Reading a nanobody interface with S-adenosylmethionine decarboxylase

The starting design is a nanobody that sits across a helix and a neighbouring strand of S-adenosylmethionine decarboxylase proenzyme from Bacillales. All structures and binding effects here come from computation, not experiment.

Target: MDTMGRHVISELWGCDFDKLNDMEFIEKTFVDAALKSGAEIREVAFHKFAPQGVSGVVIISESHLTIHSFPEHGYASIDVYTCGHLDPTIAADYIAEALGAQTRETIELPRGMGPIEIKQAKAL

Starting binder: QLQLVESGGGLVQAGGSLRLSCTASGSVRLQGWFRQGPGKEREFVAYIFVSDGTTYYADSVKGRFTISRDNAKNTLYLQMNSLKSEDTAVYYCAADSLNAGGFNVWGKGTRVTVSS

Predicted starting complex, target first:
């Protein structure tokens, strides 16, 4: 057993204000990303904050996808945690493109391996 | 209080078809179907956004099931074709009222049994 899970954390910068502030668009984007990666959806929960910003989660059979958006900064923090054979980078890449990220910084953490060792991040 | 009433469940032979309905008593942002088979956890089947008709399907039902909505009747449908024994389940209608997030209202379910 290589890992119990793969956990991708991405910093998305230069995203479109209107997309980051649109709860329904973000929900659709995350559901699309999960399904594109072959995940099985269990639960979906998203919340729109005043005056702006969205937080949400898609729970899948083998972990989850989450977001916090800061439209006023063009920034979103996302994570994609998958188990089994799923590749979390598929959903992470899809989300970054859909939100219009101009740049991104990404780290992948293997989970369930004892001490945490951080893999080299990919940049857009 | 938003209520969801399902109908259309029943016994059907494998390869057959069935159409489920779900009427909502008030406004919803999205509506969908989940199902729970014997001894299994509840799983996603399909849902639709009321705003623009965008649909999503679980892989296990793609090409066989079609979700649709009659906005004038405030009624959701699930057309189920090419039914298999593994489709046997209680089918639940679920919805999100405006600005609530997620699937926060659930129907009581309608039973579908697919015989071989």
């Amino acid at each position: 057993m290589d890992t119990m899970g793969r956990h991708v954390i991405s910093e998305l910068w230069g995203c479109d204000f209107d997309k980051l502030n649109d709860m329904e668009f973000i929900e659709k984007t995350f559901v699309d990303a999960a399904l594109k990666s072959g995940a099985e959806i269990r639960e979906v929960a998203f919340h729109k904050f005043a005056p702006q910003g969205v937080s949400g989660v898609v729970i899948i059979s083998e972990s989850h996808l989450t977001i916090h958006s800061f439209p006023e900064h063009g920034y979103a923090s996302i994570d994609v945690y998958t188990c089994g054979h799923l590749d979390p980078t598929i959903a992470a890449d899809y989300i970054a493109e859909a939100l219009g990220a101009q740049t991104r910084e990404t780290i992948e953490l293997p989970r369930g391996m004892g001490p945490i060792e951080i893999k080299q991040a990919k940049a857009l | 209080q938003l209520q969801l009433v399902e109908s259309g469940g029943g016994l059907v032979q494998a390869g057959g078809s069935l159409r489920l309905s779900c009427t909502a008593s008030g406004s919803v942002r999205l509506q969908g179907w989940f199902r729970q088979g014997p001894g299994k956890e509840r799983e996603f089947v399909a849902y639709i956004f009321v705003s623009d008709g965008t649909t999503y399907y679980a892989d296990s039902v793609k090409g066989r099931f079609t979700i649709s909505r009659d906005n004038a009747k405030n009624t959701l449908y699930l057309q189920m074709n090419s039914l298999k024994s593994e489709d046997t389940a209680v089918y639940y209608c679920a919805a999100d009222s405006l600005n609530a997030g997620g699937f926060n209202v659930w129907g009581k379910g309608t039973r579908v049994t697919v015989s071989s």

Numbering runs sequentially along each chain, not by an antibody scheme. On the target's helix, binder R29 forms salt bridges with E24 and E27, binder F49 lies against E24, E27 and K28, and binder Y56 covers K28, V31, D32 and L35. Farther along, binder F44 rests on target I41.

Problem. What does L30R do to this binder?

Solution. It is predicted to boost binding, and becomes the running best. Leucine only grazes target E27, whereas arginine forms a salt bridge with it, lies against it and target V44, and hydrogen-bonds to the V44 backbone. A long, positive side chain appears to suit this acidic patch.

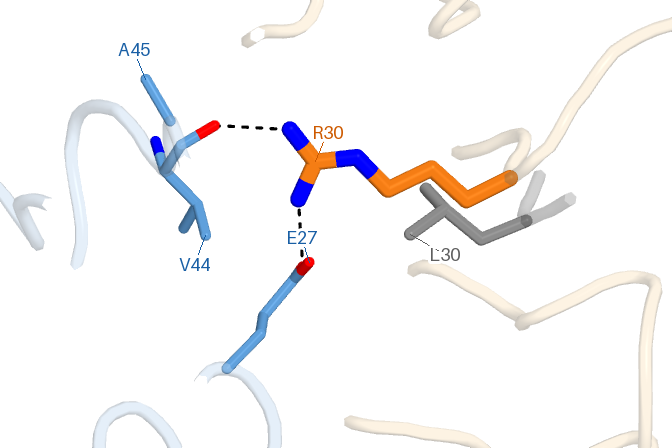
L30R, with the old side chain gray, the new one orange, and target E27, V44 and A45 blue. Dashes in these pictures mark polar contacts in a single prediction; the text follows the consensus of the predictions, so the two can differ.

Problem. How does T55I fare?

Solution. This mutant is predicted to bind more weakly. Neither side chain keeps contact with the target. A salt bridge from binder E41 to target R42 disappears, but nothing local explains why.

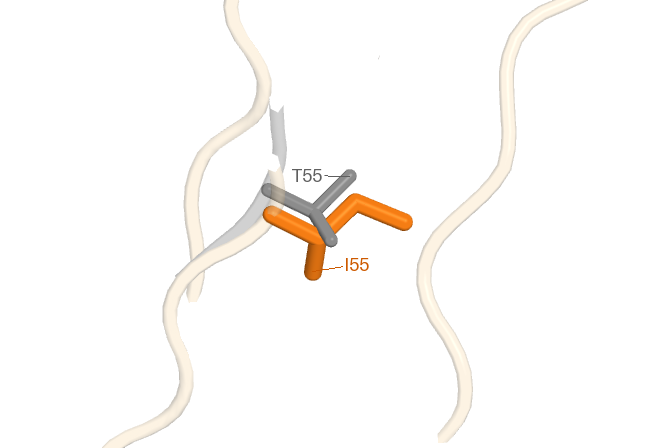
T55I, with no target residue near enough to draw.

Problem. What about F49Y together with S51K?

Solution. The pair is predicted to diminish binding sharply. Binder F49 lies on the helix and S51 hydrogen-bonds to target E24, but the mutant cannot be placed reliably, and neither substitution can be singled out.

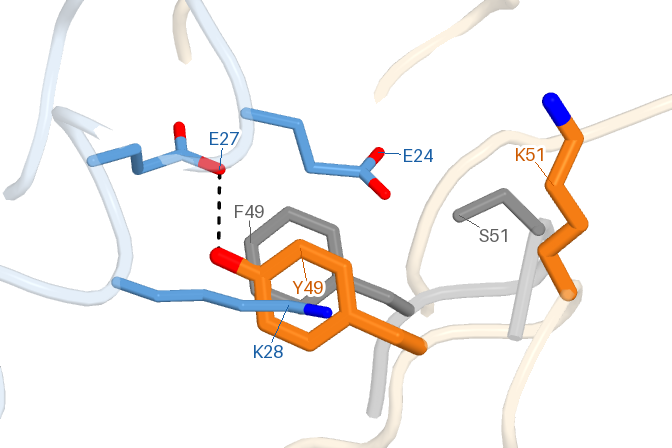
F49Y and S51K beside target E24, E27 and K28.

Problem. And R30F with F49H?

Solution. This mutant is far less likely to bind, by the model. Phenylalanine cannot keep the salt bridge to target E27, and histidine offers the helix a smaller, more polar ring. Either could matter, as no dependable pose emerges.

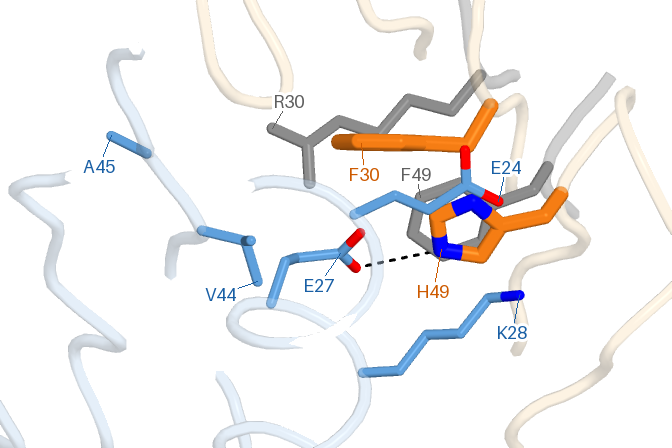
R30F and F49H among target E24, E27, K28, V44 and A45.

Problem. What follows from F103T?

Solution. The mutant is predicted to bind much more tightly, so F103T joins L30R in the running best. Phenylalanine brushes target V44, and threonine merely brushes V44 and A45. Elsewhere, binder F44 gains packing with target L35 and a backbone hydrogen bond with I41, binder Y47 trades a hydrogen bond to target E27 for contact with V31, and binder R30 releases target V44. The smaller residue may let the nanobody settle differently.

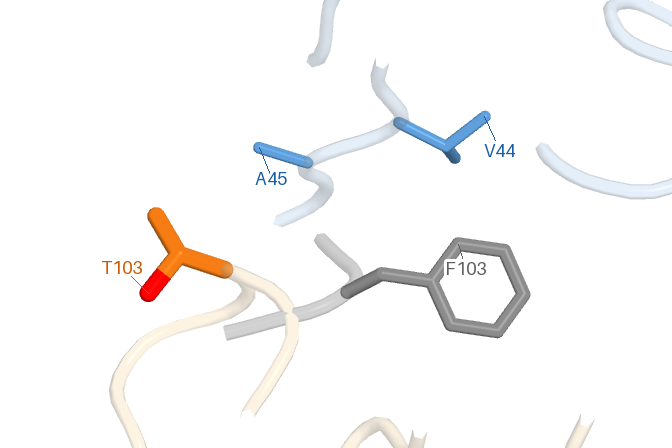
F103T near target V44 and A45, with the old binder laid onto the new pose.

Problem. How do Y56W and G101Y do together?

Solution. They are predicted to diminish binding greatly. Binder Y56 covers the helix, while G101 skims target F46 and H47. Both substitutions add bulk, but without a trustworthy pose, crowding is only a guess.

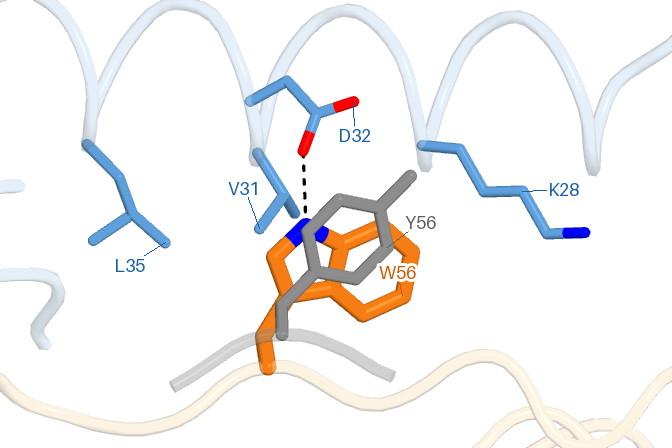
Y56W beside target K28, V31, D32 and L35.

Problem. What if F49R accompanies S51K?

Solution. Binding is far less likely, by the model. The ring against the helix and the serine bonded to target E24 both become long cations, and the mutant finds no convincing placement. Nearby acids apparently do not guarantee a welcome for positive charge.

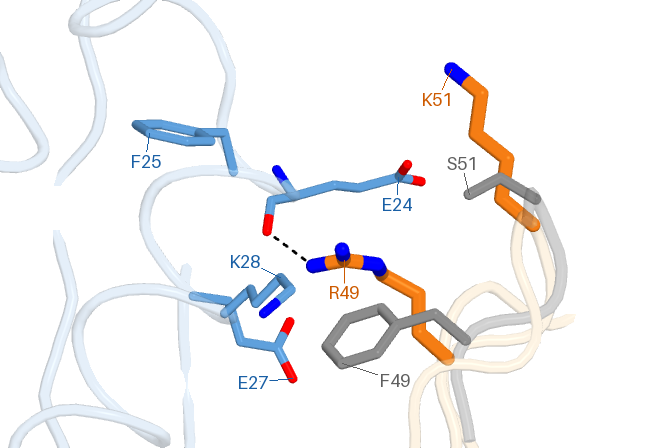
F49R and S51K with target E24, F25, E27 and K28.

Problem. What does Y56W do alone?

Solution. It is predicted to bind much more weakly. Tryptophan keeps tyrosine's contacts with target K28, V31, D32 and L35, and adds a hydrogen bond to D32. The contacts do not explain the loss.

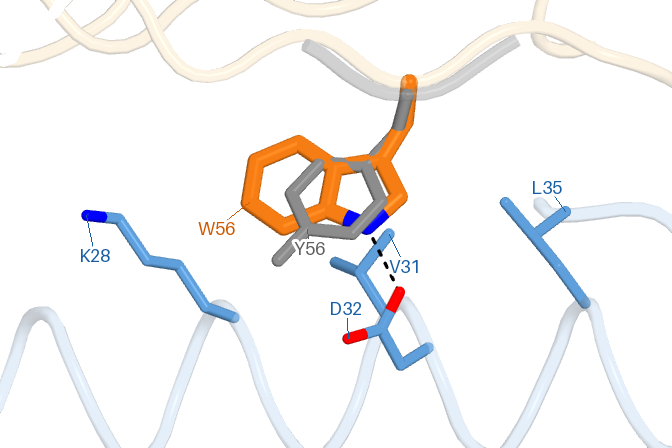
Y56W against target K28, V31, D32 and L35.

Problem. And F49R alone?

Solution. It is predicted to diminish binding steeply, even without S51K. No reliable pose remains. Phenylalanine probably supplies a flat, nonpolar face for the carbon stems of target E24, E27 and K28, which arginine cannot reproduce.

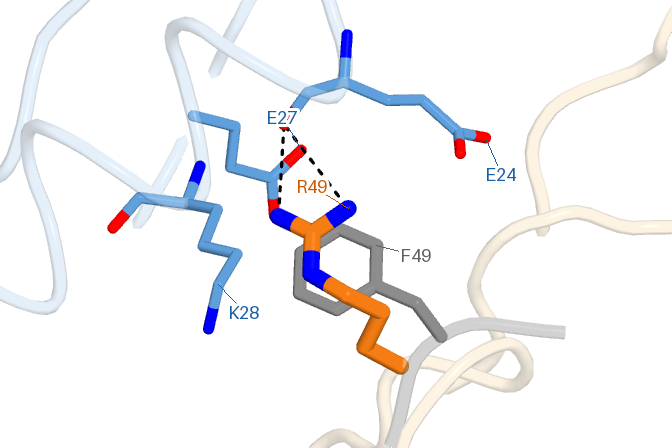
F49R beside target E24, E27 and K28.

Problem. Where does D52Q with G102Y lead?

Solution. The mutant is much less likely to bind, by the model, and its placement is uncertain. Glutamine gives up the salt bridge to target K28, and tyrosine might disturb the backbone hydrogen bond between binder G102 and target F46. Their shares cannot be separated.

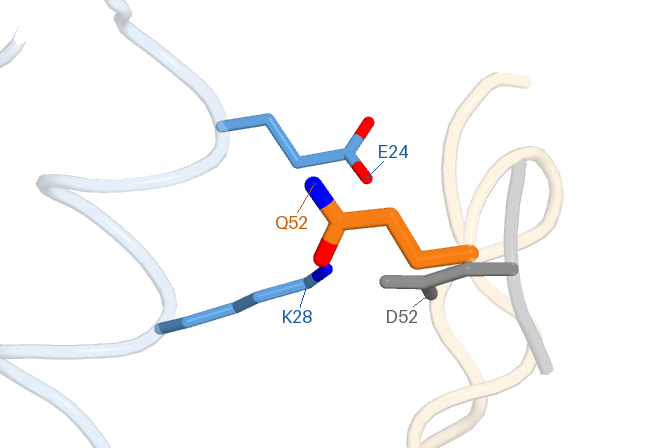
D52Q near target E24 and K28, with the mutant laid onto the earlier design's pose.

Problem. What is the effect of Y56R?

Solution. It is predicted to diminish binding markedly. Arginine gains a salt bridge with target D32 and still touches V31, but loses tyrosine's packing with K28 and L35. The charge pair seemingly does not pay for putting a cation on this partly nonpolar patch.

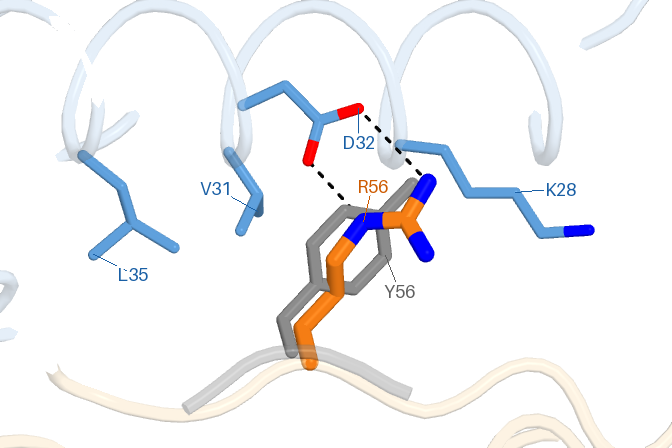
Y56R with target K28, V31, D32 and L35.

Problem. How does D96Y compare?

Solution. This mutant is predicted to bind far more weakly. Tyrosine removes a negative charge near target E27 and hydrogen-bonds to the target F46 backbone. However, binder R29 loses its salt bridge to E27, and binder N104 its backbone hydrogen bond to target E43. Those losses may outweigh the local relief.

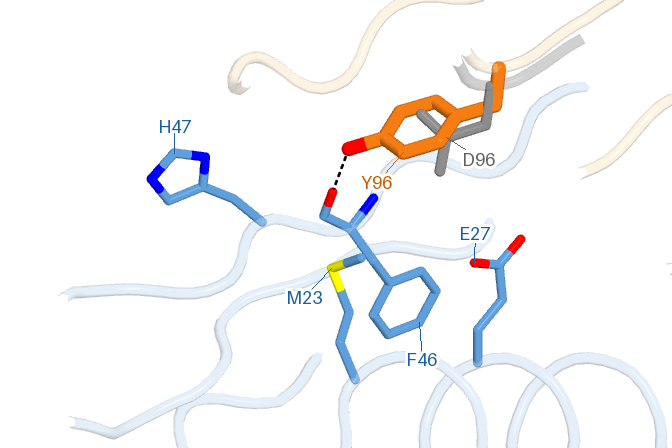
D96Y among target M23, E27, F46 and H47.

Problem. What happens with N104R?

Solution. Binding becomes far less likely, by the model. Arginine replaces a backbone hydrogen bond to target E43 with a salt bridge, and bonds to the target V44 backbone. Meanwhile, binder F44 loses its packing with target L35 and backbone bond with I41, and binder R42 its backbone bond to target R42. The new contacts may pull the interface out of register.

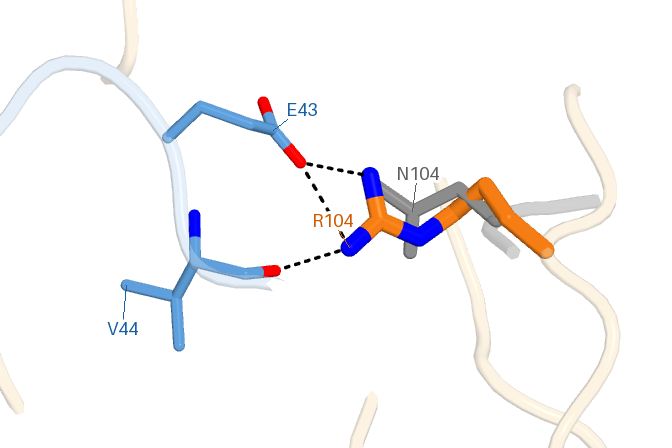
N104R near target E43 and V44, with the old binder laid onto the new pose.

Problem. What about R30N?

Solution. It is predicted to diminish binding severely, and no clear pose survives. Short, neutral asparagine cannot form arginine's salt bridge with target E27, which supports the inference that this position needs reach and charge.

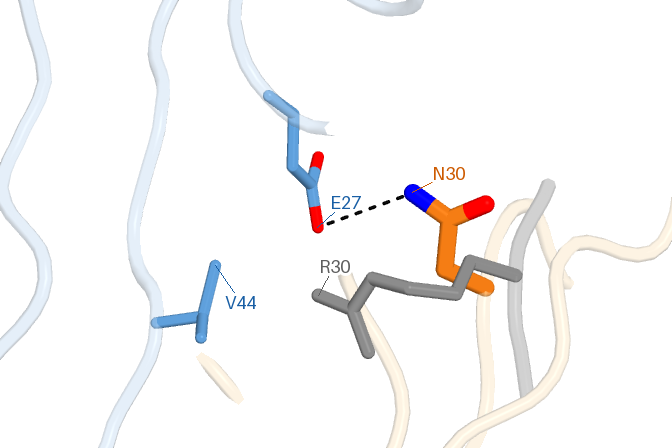
R30N beside target E27 and V44.

Problem. How does N104H fare?

Solution. The mutant is predicted to bind more weakly. Histidine touches and hydrogen-bonds to target E43, replacing the bond made by asparagine's backbone. That exchange offers no obvious reason for the decline.

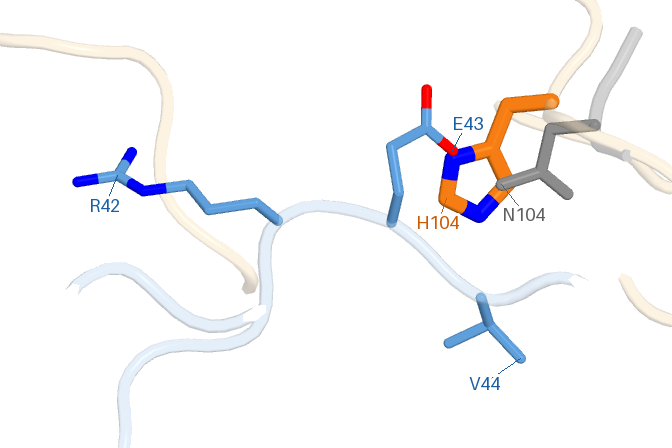
N104H with target R42, E43 and V44.

Problem. What does D52G do?

Solution. It makes binding much less likely, by the model, leaving the pose unresolved. Glycine removes both a repulsion with target E24 and the salt bridge with K28. The bridge may matter more, or glycine may loosen the loop.

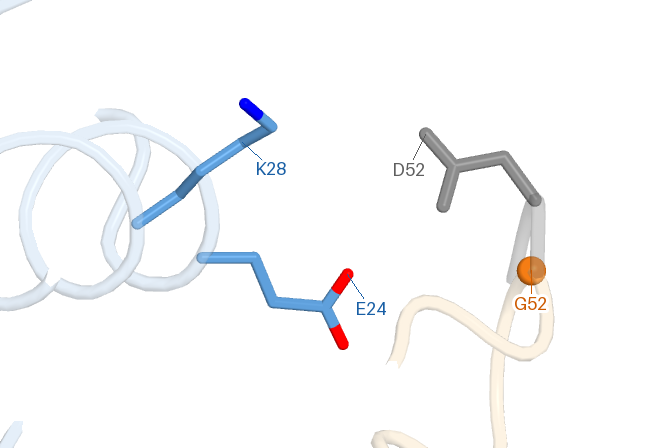
D52G near target E24 and K28.

Problem. And G102L combined with N104V?

Solution. This mutant is predicted to bind much more weakly. Leucine leans on target F46 and H47 but lacks glycine's backbone bond to F46, while valine loses hold of target E43. Added nonpolar contact apparently fails to replace those bonds, though neither substitution is tested alone.

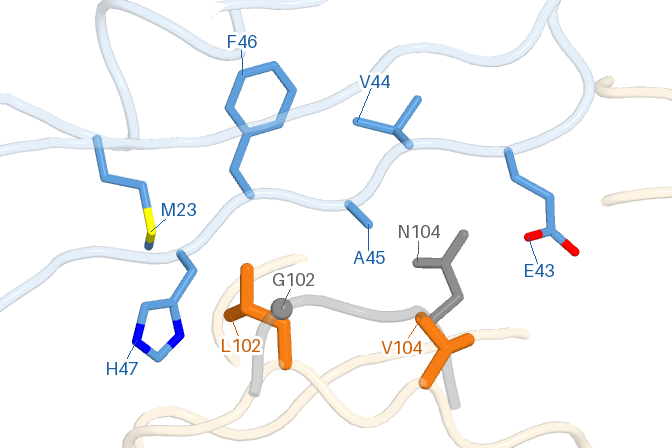
G102L and N104V among target M23, E43, V44, A45, F46 and H47.

Problem. What comes of Y56M with G101P?

Solution. The pair is predicted to boost binding, and both enter the running best. Methionine keeps contact with target K28 and V31 but leaves D32 and L35. Proline rests on target M23, whereas glycine only skims F46 and H47. A flexible nonpolar chain on the helix or a stiffer loop could help, but neither earns the credit alone.

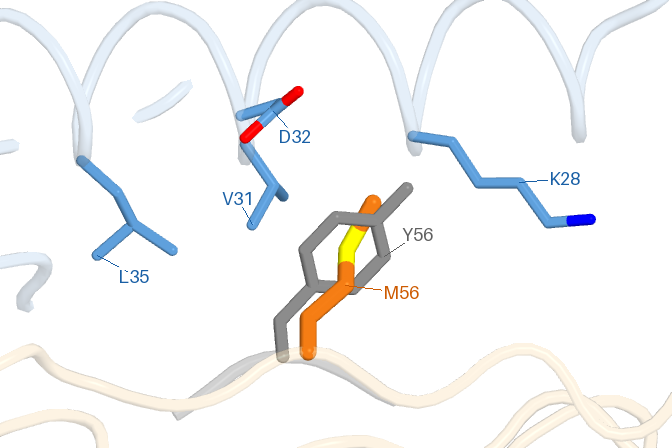
Y56M beside target K28, V31, D32 and L35.

Problem. What does F49R do in this new setting?

Solution. It is again predicted to diminish binding greatly. Without the ring against target E24, E27 and K28, no credible pose appears, suggesting that the need for it persists.

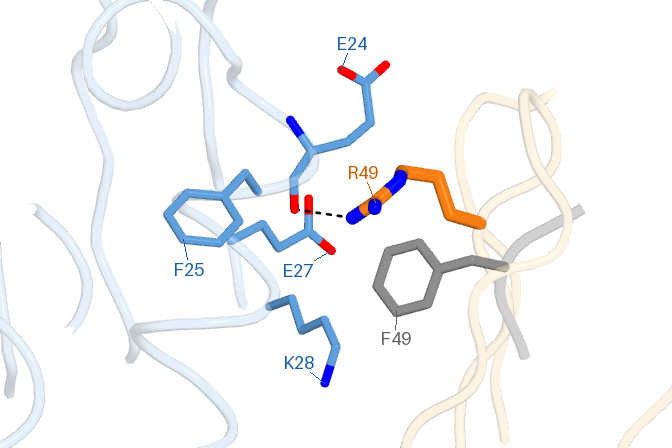
F49R with target E24, F25, E27 and K28.

The best design overall carries L30R, Y56M, G101P and F103T. It is predicted to bind far more tightly than the start, with a confidently modelled interface.

Final binder: QLQLVESGGGLVQAGGSLRLSCTASGSVRRQGWFRQGPGKEREFVAYIFVSDGTTMYADSVKGRFTISRDNAKNTLYLQMNSLKSEDTAVYYCAADSLNAPGTNVWGKGTRVTVSS

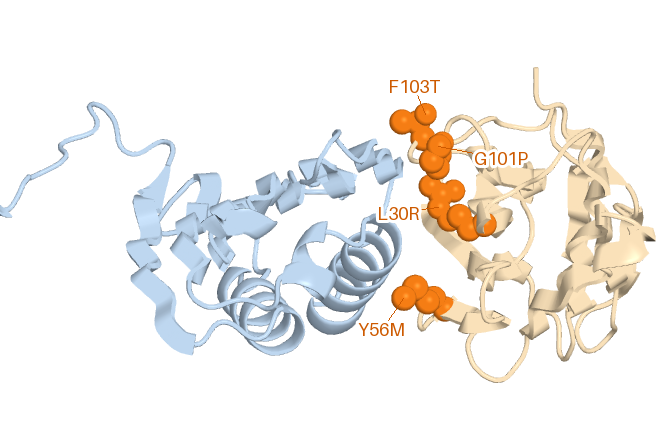
The final complex, with the target pale blue, the binder pale orange, and side chains that differ from the start as orange spheres.

What, then, does this target want? Along its helix, the predictions favor binder arginines at 29 and 30 facing the acidic patch of target E24 and E27, phenylalanine at binder 49, and aspartate at binder 52 opposite target K28. Toward the strand, they favor binder F44 against target L35 and I41, glycine at binder 102 for backbone pairing with target F46, and threonine over phenylalanine at binder 103. Binder M56 and P101 are favored as a pair.

In the binder, the predictions argue against replacing F49, R30, D52 or N104, and against tryptophan or arginine at 56, isoleucine at 55 and tyrosine at 96. An added salt bridge or hydrogen bond is not enough by itself to improve predicted binding, so each substitution is best judged by what happens across the whole interface.